The target was an aspartyl protease from Cyanobacteriota, possibly a single domain of the protein.

Target sequence: MQGSLGENNELLFEIRLVTTDGIDFTIDAMLDTGFSGWLTLDIQDLDGLDVQYIGTQNMQLATGEEVEFNLYTGSIYFDRQEVNIIIHAALGIPQVLLGRQLLINRRLVVDISSSILTLGETTES

Starting nanobody (VHH), numbered sequentially rather than by an antibody scheme: EVQLVESGGGVVQPGGSLRLSCVASRILSDNFVMAWYRQTPGNQRDWLATIISDGTTNYADSVKGRFTVSRDNAKNTVYLQMNSLRPEDTALYYCRDFFNDYWGQGTLVTVSS

Backbone model:
């Protein structure tokens, strides 16, 4: 899977969000290796998505701020595969974040000097 | 493959208690999300409770204070303790493993006077 670098070298990967009406849409999401889940969204961005509420979770952000996230089940297409995920949603989330759950059994390669960002299969050891 | 087996359903009077069990056929990983749902005929499955591997629990408003979800790490089992049962709690109860996208077969709870 190829990613792209944002203007400030944000690590961006494309995802496709699954909607209730079947008209899915594609966005760039920023990889945050400090986030232990799958996907973070603003609550207002959930409108029209095919998701189901399953509760809340308190998490500490990198700033040290504690935030209560609403949790939803849903699915996305990531690396051309449909993946069942838990979405963390709160009000005032400025960017869509991808977390470490999407890196499981994957190899992340980041080379800023060569503008390389890839997510592939793990190499056998 | 993961197989989920619910048990502990039965017939109980209003105000009674039951404990449901959900046993996974293999050891749950360090990173799991398990939930309980219930379904009445002709309706979608309703979410009731979630337990996450870090110990976080969540409940639907309709069962908060009456139902408790827990896990026994040694037994690879998730429980739903149901107290103060009401006739409207009559349903088929399922557990779900989100990471494997797997449902159990369900266990029937009947609350009748």
């Amino acid at each position: 899977m190829q990613g792209s670098l944002g203007e400030n070298n944000e690590l961006l990967f494309e995802i496709r969000l699954v909607t209730t009406d079947g008209i899915d849409f594609t966005i760039d999401a920023m990889l945050d290796t400090g986030f232990s889940g799958w996907l973070t969204l603003d609550i207002q961005d959930l409108d029209g998505l095919d998701v189901q509420y399953i509760g809340t979770q308190n998490m500490q952000l990198a700033t040290g701020e504690e935030v209560e996230f609403n949790l939803y089940t849903g699915s996305i297409y990531f690396d051309r595969q449909e993946v069942n995920i838990i979405i963390h949603a709160a009000l005032g989330i400025p960017q869509v974040l991808l977390g470490r759950q999407l890196l499981i059994n994957r190899r992340l390669v980041v080379d800023i000097s060569s503008s390389i960002l890839t997510l592939g299969e793990t190499t056998e050891s | 493959e993961v197989q989920l087996v619910e048990s502990g359903g039965g017939v109980v009077q209003p105000g009674g208690s039951l404990r449901l069990s959900c046993v996974a056929s293999r050891i749950l990983s360090d990173n799991f999300v398990m939930a309980w749902y219930r379904q009445t005929p002709g309706n979608q499955r309703d979410w009731l409770a979630t337990i996450i591997s870090d110990g976080t629990t969540n409940y639907a408003d309709s069962v908060k204070g009456r139902f408790t979800v827990s896990r026994d790490n040694a037994k690879n089992t998730v429980y739903l303790q149901m107290n103060s049962l009401r006739p409207e709690d009559t349903a088929l109860y399922y557990c779900r493993d989100f990471f494997n996208d797997y449902w159990g077969q369900g266990t029937l709870v009947t609350v009748s006077s």

All structures and effects on binding described here were inferred by computation, not observed in experiments.

## Step 1: Tyrosine at 58

Asn58Tyr, in the binder's CDR2 loop, was predicted to be damaging. It exchanged a small amide for a large aromatic ring, but neither the starting design nor the variant could be placed reliably on the target, so no contact explained the result. The starting design remained the parent, the best design so far and the basis for the next edit.

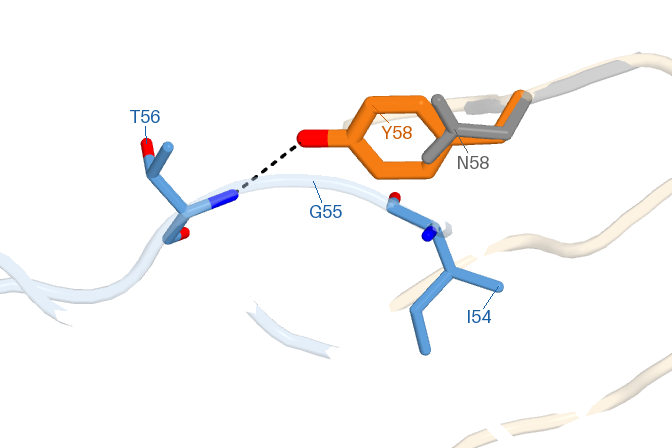
Asn58Tyr is shown with target Ile54, Gly55 and Thr56, with the old side chain in gray, the new one in orange and target residues in blue. Each close-up shows one of several predicted models, with close polar atoms joined by dashes; only those that persist from model to model count as bonds in the text.

## Step 2: Histidine at 58

Asn58His was also predicted to be damaging. Histidine offered a smaller ring that could donate or accept hydrogen bonds, yet the binder still had no well-defined position, and the edit was dropped.

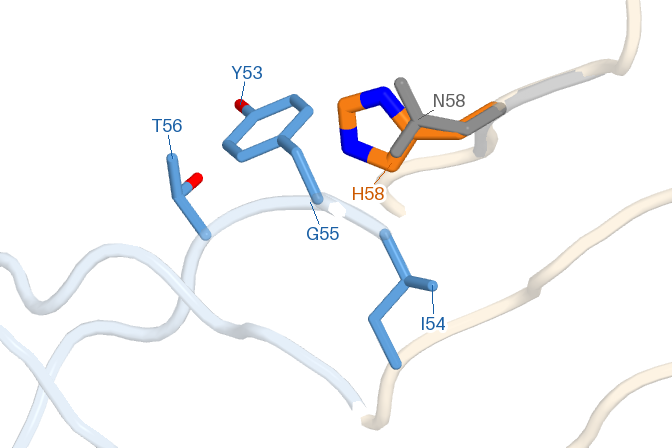
Asn58His is shown with target Tyr53, Ile54, Gly55 and Thr56.

## Step 3: Positions 50, 54 and 99

For Thr50Ser + Asp54Asn + Phe99Tyr, the predicted effect was damaging. The edits removed a methyl group and a negative charge from CDR2 and added a hydroxyl to CDR3. With the binding geometry still uncertain, none could be singled out, and the parent was kept.

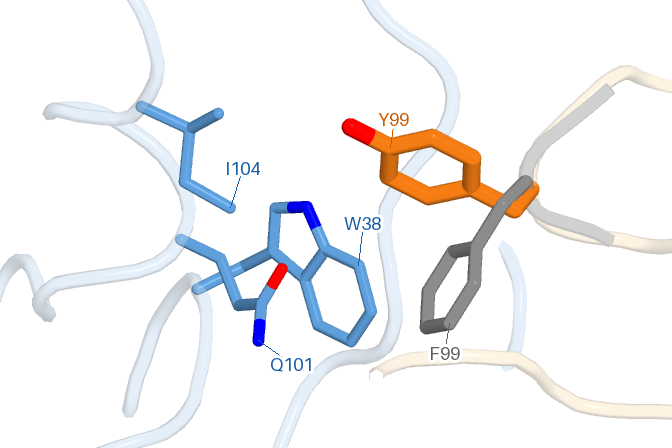
Phe99Tyr appears with target Trp38, Gln101 and Ile104.

## Step 4: Positions 58, 99 and 101

Asn58Glu + Phe99Ile + Asp101Gly was predicted to be damaging. CDR2 gained an acid, while CDR3 traded an aromatic ring for a branched side chain and an acid for flexible glycine. No dependable complex emerged to explain the outcome, and the set was discarded.

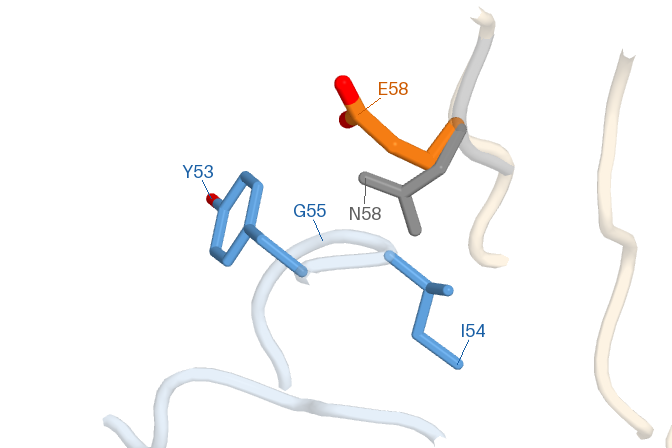
Asn58Glu appears with target Tyr53, Ile54 and Gly55.

## Step 5: Asparagine at 54

Made alone, Asp54Asn was predicted to be damaging. It neutralized a CDR2 charge with little change in shape, but left the binder's placement unresolved. The starting design stayed the parent.

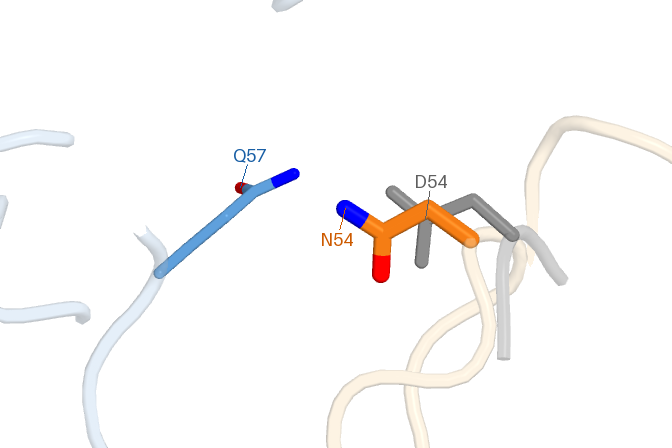
Asp54Asn is shown with target Gln57.

## Step 6: Aspartate at 96

Arg96Asp, at the base of CDR3, was predicted to be strongly advantageous. The binder now took up a defined position against strands of the target, although Asp96 itself made no persistent contact with it.

Direct contacts therefore did not explain the gain. Reversing the charge may have altered the conformation of CDR3 or the electrostatics of the binding face. This variant became the parent.

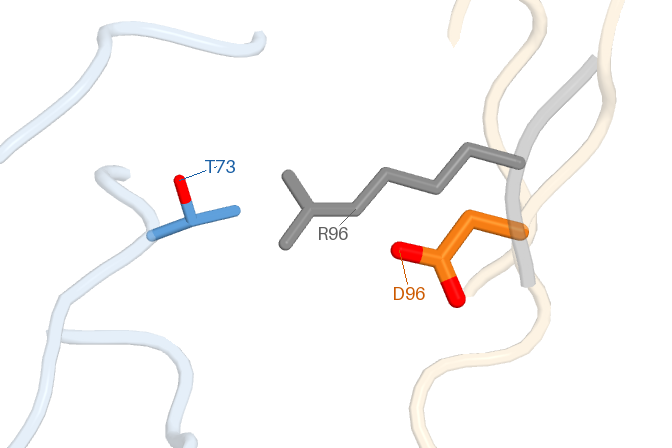
Arg96Asp is shown with target Thr73.

## Step 7: Isoleucine at 99

Phe99Ile was predicted to be tolerated, with essentially no change. The CDR3 phenylalanine had made no lasting contact, whereas isoleucine nestled against target Trp38, Ile85 and Ile86. A branched hydrocarbon suited these nonpolar neighbours, but the added contacts brought no net benefit, and the parent kept Phe99.

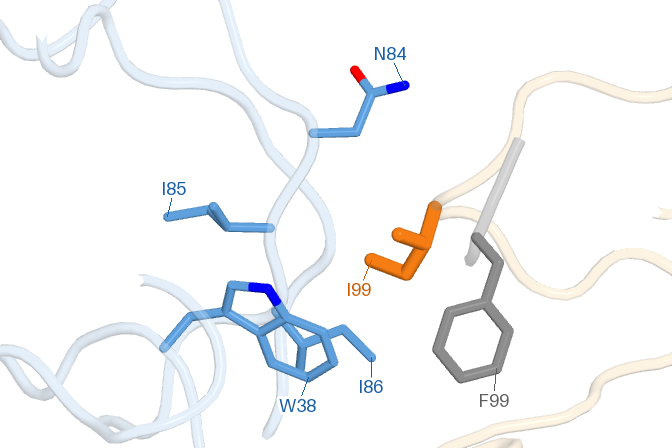
Phe99Ile is drawn with target Trp38, Asn84, Ile85 and Ile86.

## Step 8: Positions 52, 54 and 56

The CDR2 combination Ile52Leu + Asp54Gln + Thr56Ser was predicted to be severely damaging. In the parent, binder Ile52 had rested against target Gln57, binder Asp54 had hydrogen-bonded to it, and binder Thr56 had grazed target Thr56 and Gln57.

The variant had no reliable binding geometry and was rejected. Replacing a short acid with a longer, neutral amide may have disrupted recognition of target Gln57, although the edits were not separated here.

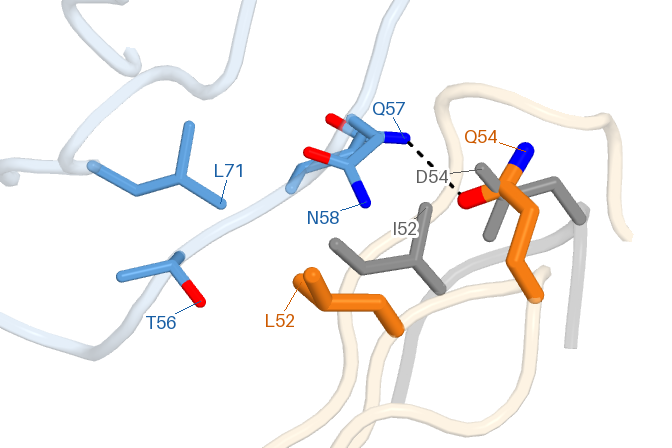
Ile52Leu and Asp54Gln are drawn with target Thr56, Gln57, Asn58 and Leu71.

## Step 9: Positions 31, 98 and 99

Asn31Ser + Phe98His + Phe99Ile was predicted to be advantageous. In CDR3, Phe98 had lain against target Thr73 and Ile86. His98 instead packed against target Thr73 and Gly74, hydrogen-bonded to the backbone of Gly74 and Ile85, and made a main-chain hydrogen bond with Asn84. Binder Ile99 again met target Trp38, Ile85 and Ile86.

The binder also shifted on the target. In CDR1, position 31 lost its main-chain hydrogen bond with target Gln101, while the unedited Phe32 gained contact with target Trp38, Ile86 and His88.

A polar ring able to satisfy exposed backbone groups, together with broader nonpolar packing, plausibly outweighed the lost bond. Phe99Ile alone had been neutral, so the gain appeared to need at least one of its companions. All three edits passed into the new parent.

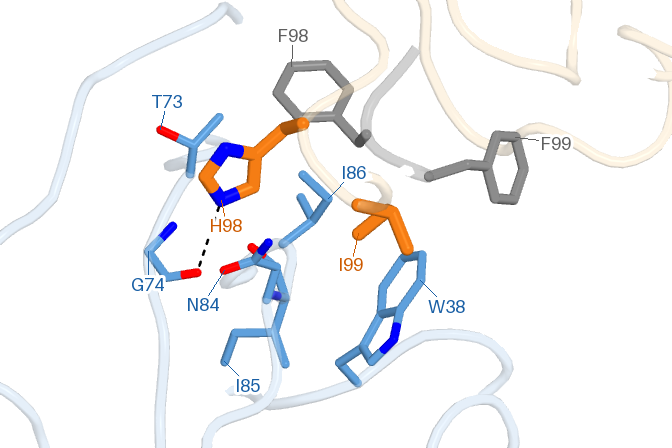
Phe98His and Phe99Ile are shown with target Trp38, Thr73, Gly74, Asn84, Ile85 and Ile86.

## Step 10: Positions 58 and 98

The predicted effect of Asn58Ser + His98Tyr was advantageous. Binder Asn58 had touched target Gly55 and Thr56, hydrogen-bonding to both the backbone and side chain of the latter. The shorter serine kept only the Gly55 contact and the backbone bond.

Binder Tyr98 preserved histidine's packing against target Thr73 and Gly74 and its hydrogen bonds with Gly74 and Asn84. It gave up the bond to target Ile85 but added packing against Asn84. Elsewhere, binder Phe32 lost contact with target His88.

The design thus improved despite losing hydrogen bonds, perhaps because the larger ring fitted better or because serine sat more easily against the strand. Neither edit was isolated, and both were carried forward.

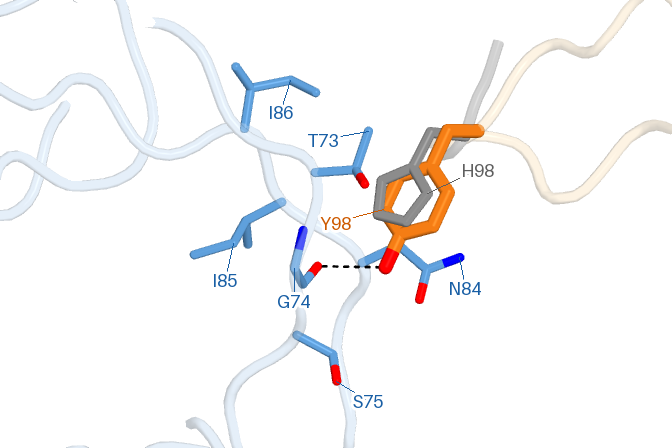
His98Tyr is shown with target Thr73, Gly74, Ser75, Asn84, Ile85 and Ile86.

## Step 11: Positions 50, 98 and 101

Thr50Asp + Tyr98Phe + Asp101Asn was predicted to be highly damaging. Binder Asp50 still touched target Ile54 but lost threonine's hydrogen bond to its backbone. Binder Phe98 lay against target Ile54, Thr73 and Ile86, without tyrosine's bonds to Gly74 and Asn84. Binder Val33 also parted from target Ile86, and framework Trp47 from target Gly55.

Binder Asn101 gained a hydrogen bond to target Asn84, which the aspartate had only brushed, but this did not compensate. The losses suggested that the hydroxyls at 50 and 98 helped align the binder, and a charge beside nonpolar target Ile54 may have added a penalty. The parent was retained.

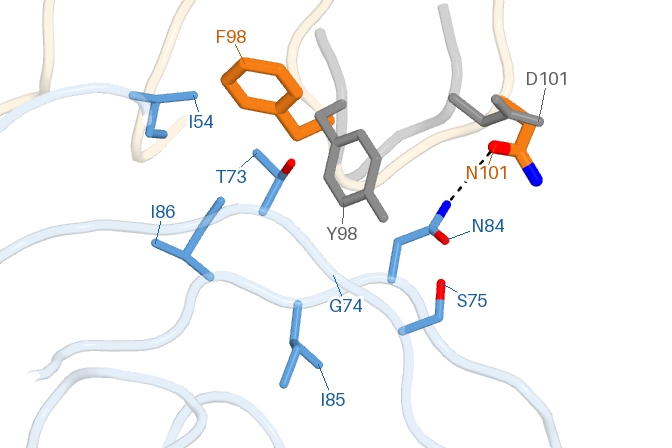
Tyr98Phe and Asp101Asn appear with target residues including Ile54, Thr73, Gly74, Asn84 and Ile86.

## Step 12: Positions 32 and 58

Together, Phe32Leu + Ser58Tyr were predicted to be severely damaging. Binder Phe32 had packed against target Trp38 and Ile86, and Ser58 had fitted closely beside target Gly55 and Thr56. The variant could no longer be placed with confidence and was set aside. Leucine may have covered the nonpolar patch less well, or tyrosine may have crowded the strand.

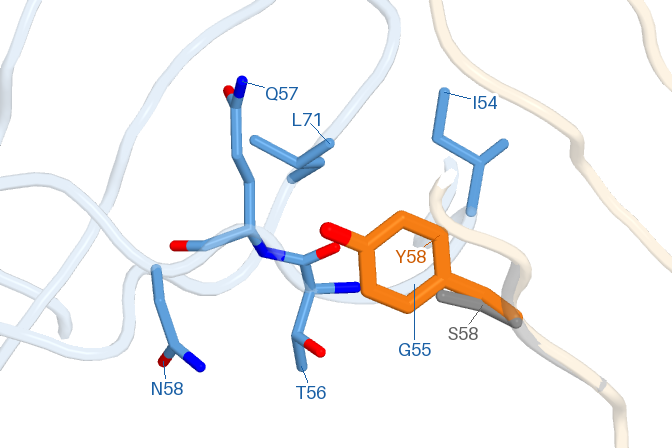
Ser58Tyr appears with target Ile54 through Asn58 and Leu71.

## Step 13: Asparagine at 96

Asp96Asn was predicted to be strongly damaging. Although binder Asp96 had no stable target contact, its replacement by an amide of similar size left the complex ill-defined. Since arginine had also given no settled geometry, the negative charge itself seemed important, through a mechanism the contacts did not reveal. Asp96 stayed in the parent.

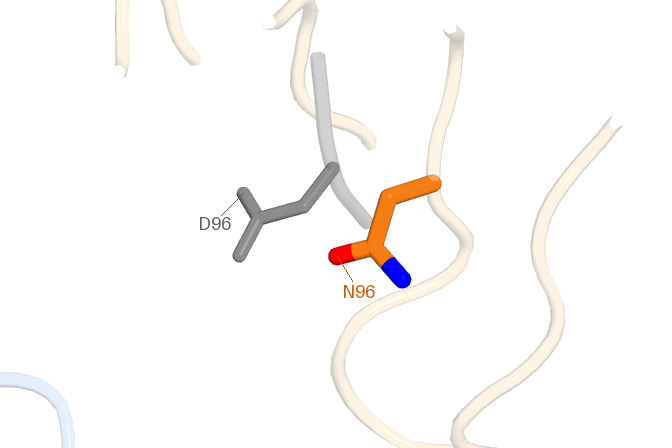
Asp96Asn is shown with no target residue close enough to be drawn.

## Step 14: Positions 32, 58 and 98

For Phe32Leu + Ser58Gly + Tyr98Arg, the predicted effect was severely damaging. The edits removed the ring that had met target Trp38 and Ile86, stripped away the side chain beside target Gly55, and put a flexible cation where tyrosine had covered target Thr73, Gly74 and Asn84. Any of these could have caused the accompanying loss of a defined complex, and none was kept.

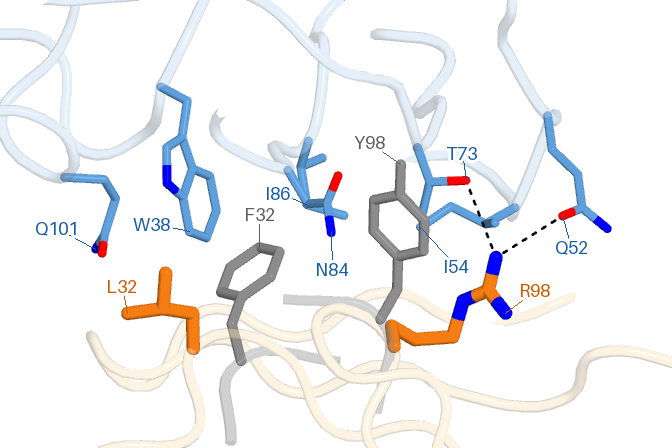
Tyr98Arg and Phe32Leu are drawn with target residues including Trp38, Thr73, Asn84 and Ile86.

## Step 15: Positions 54, 98 and 99

Asp54Asn + Tyr98Phe + Ile99Trp was predicted to be very damaging. The binder lost the charge facing target Gln57 and the hydroxyl on the ring beside target Gly74. A bulky indole also replaced the isoleucine that had fitted against target Trp38, Ile85 and Ile86. No trustworthy placement remained, possibly because of weaker polar interactions, crowding or both. The parent stood.

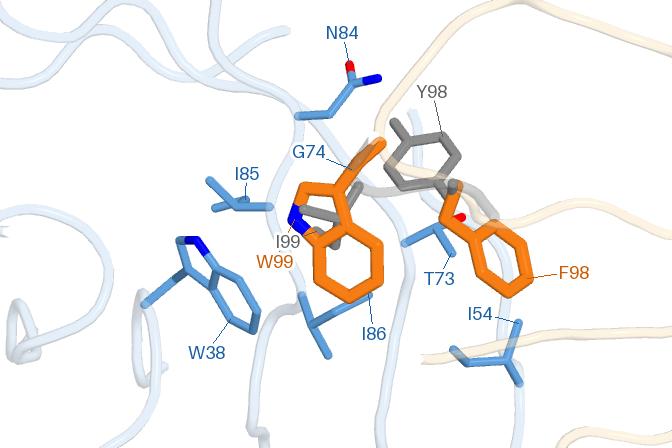
Tyr98Phe and Ile99Trp are drawn with target residues including Trp38, Thr73, Gly74, Ile85 and Ile86.

## Step 16: Leucine at 52

Ile52Leu was predicted to be tolerated, making no appreciable difference. Both isomers packed against target Gln57 and Leu71, so the exact branching seemed unimportant. This pointed toward the other edits as the source of the damage in step 8, although that parent had been different. Ile52 was retained.

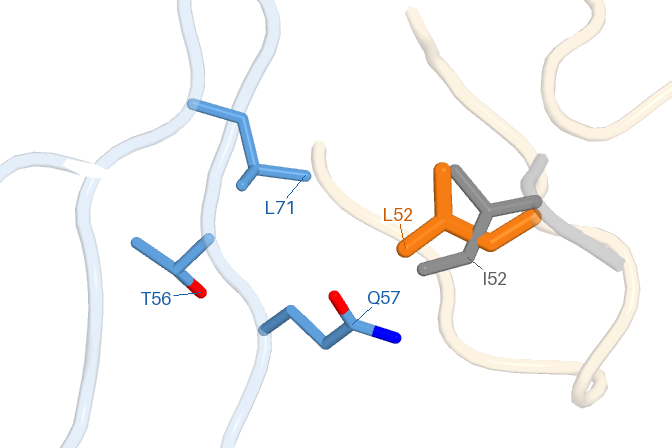
Ile52Leu is shown with target Thr56, Gln57 and Leu71.

## The resulting design and the target's preferences

The best design was the parent established in step 10, which differed from the start by Asn31Ser + Asn58Ser + Arg96Asp + Phe98Tyr + Phe99Ile. Together these edits were predicted to be strongly advantageous, and the interface was modelled with confidence.

Final sequence: EVQLVESGGGVVQPGGSLRLSCVASRILSDSFVMAWYRQTPGNQRDWLATIISDGTTSYADSVKGRFTVSRDNAKNTVYLQMNSLRPEDTALYYCDDYINDYWGQGTLVTVSS

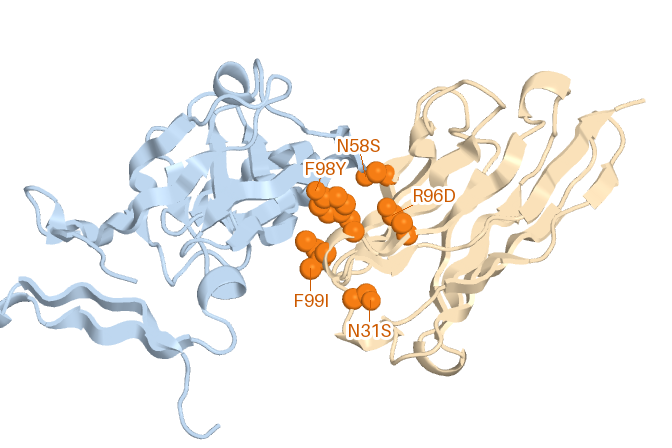
The whole final complex is shown with the target in pale blue, the binder in pale orange and the side chains that differ from the start as orange spheres.

The predictions favored a binder that combined hydrogen bonds to the target's strands with cover for the nonpolar patch around target Trp38 and Ile86. Aromatic Phe32 and aliphatic Val33 and Ile99 of the binder supplied that cover. At binder position 98, the preference appeared to be for a ring capable of hydrogen bonding, with tyrosine lying across target Thr73, Gly74 and Asn84.

Along target Tyr53 to Gln57, the favored binder used Trp47 for packing, Thr50 and a small polar residue at 58 for bonds to the backbone, and isoleucine or leucine at 52 with Asp54 to engage target Gln57. The clearest single preference, however, lay outside the direct contacts, in the aspartate at binder position 96.

The predictions disfavored arginine or asparagine at 96. Less certainly, because the edits came in groups or lacked a defined complex, they also disfavored binders with leucine at 32, an acid at 50, a neutral amide at 54, bulky residues at 58, phenylalanine or arginine at 98, or tryptophan at 99.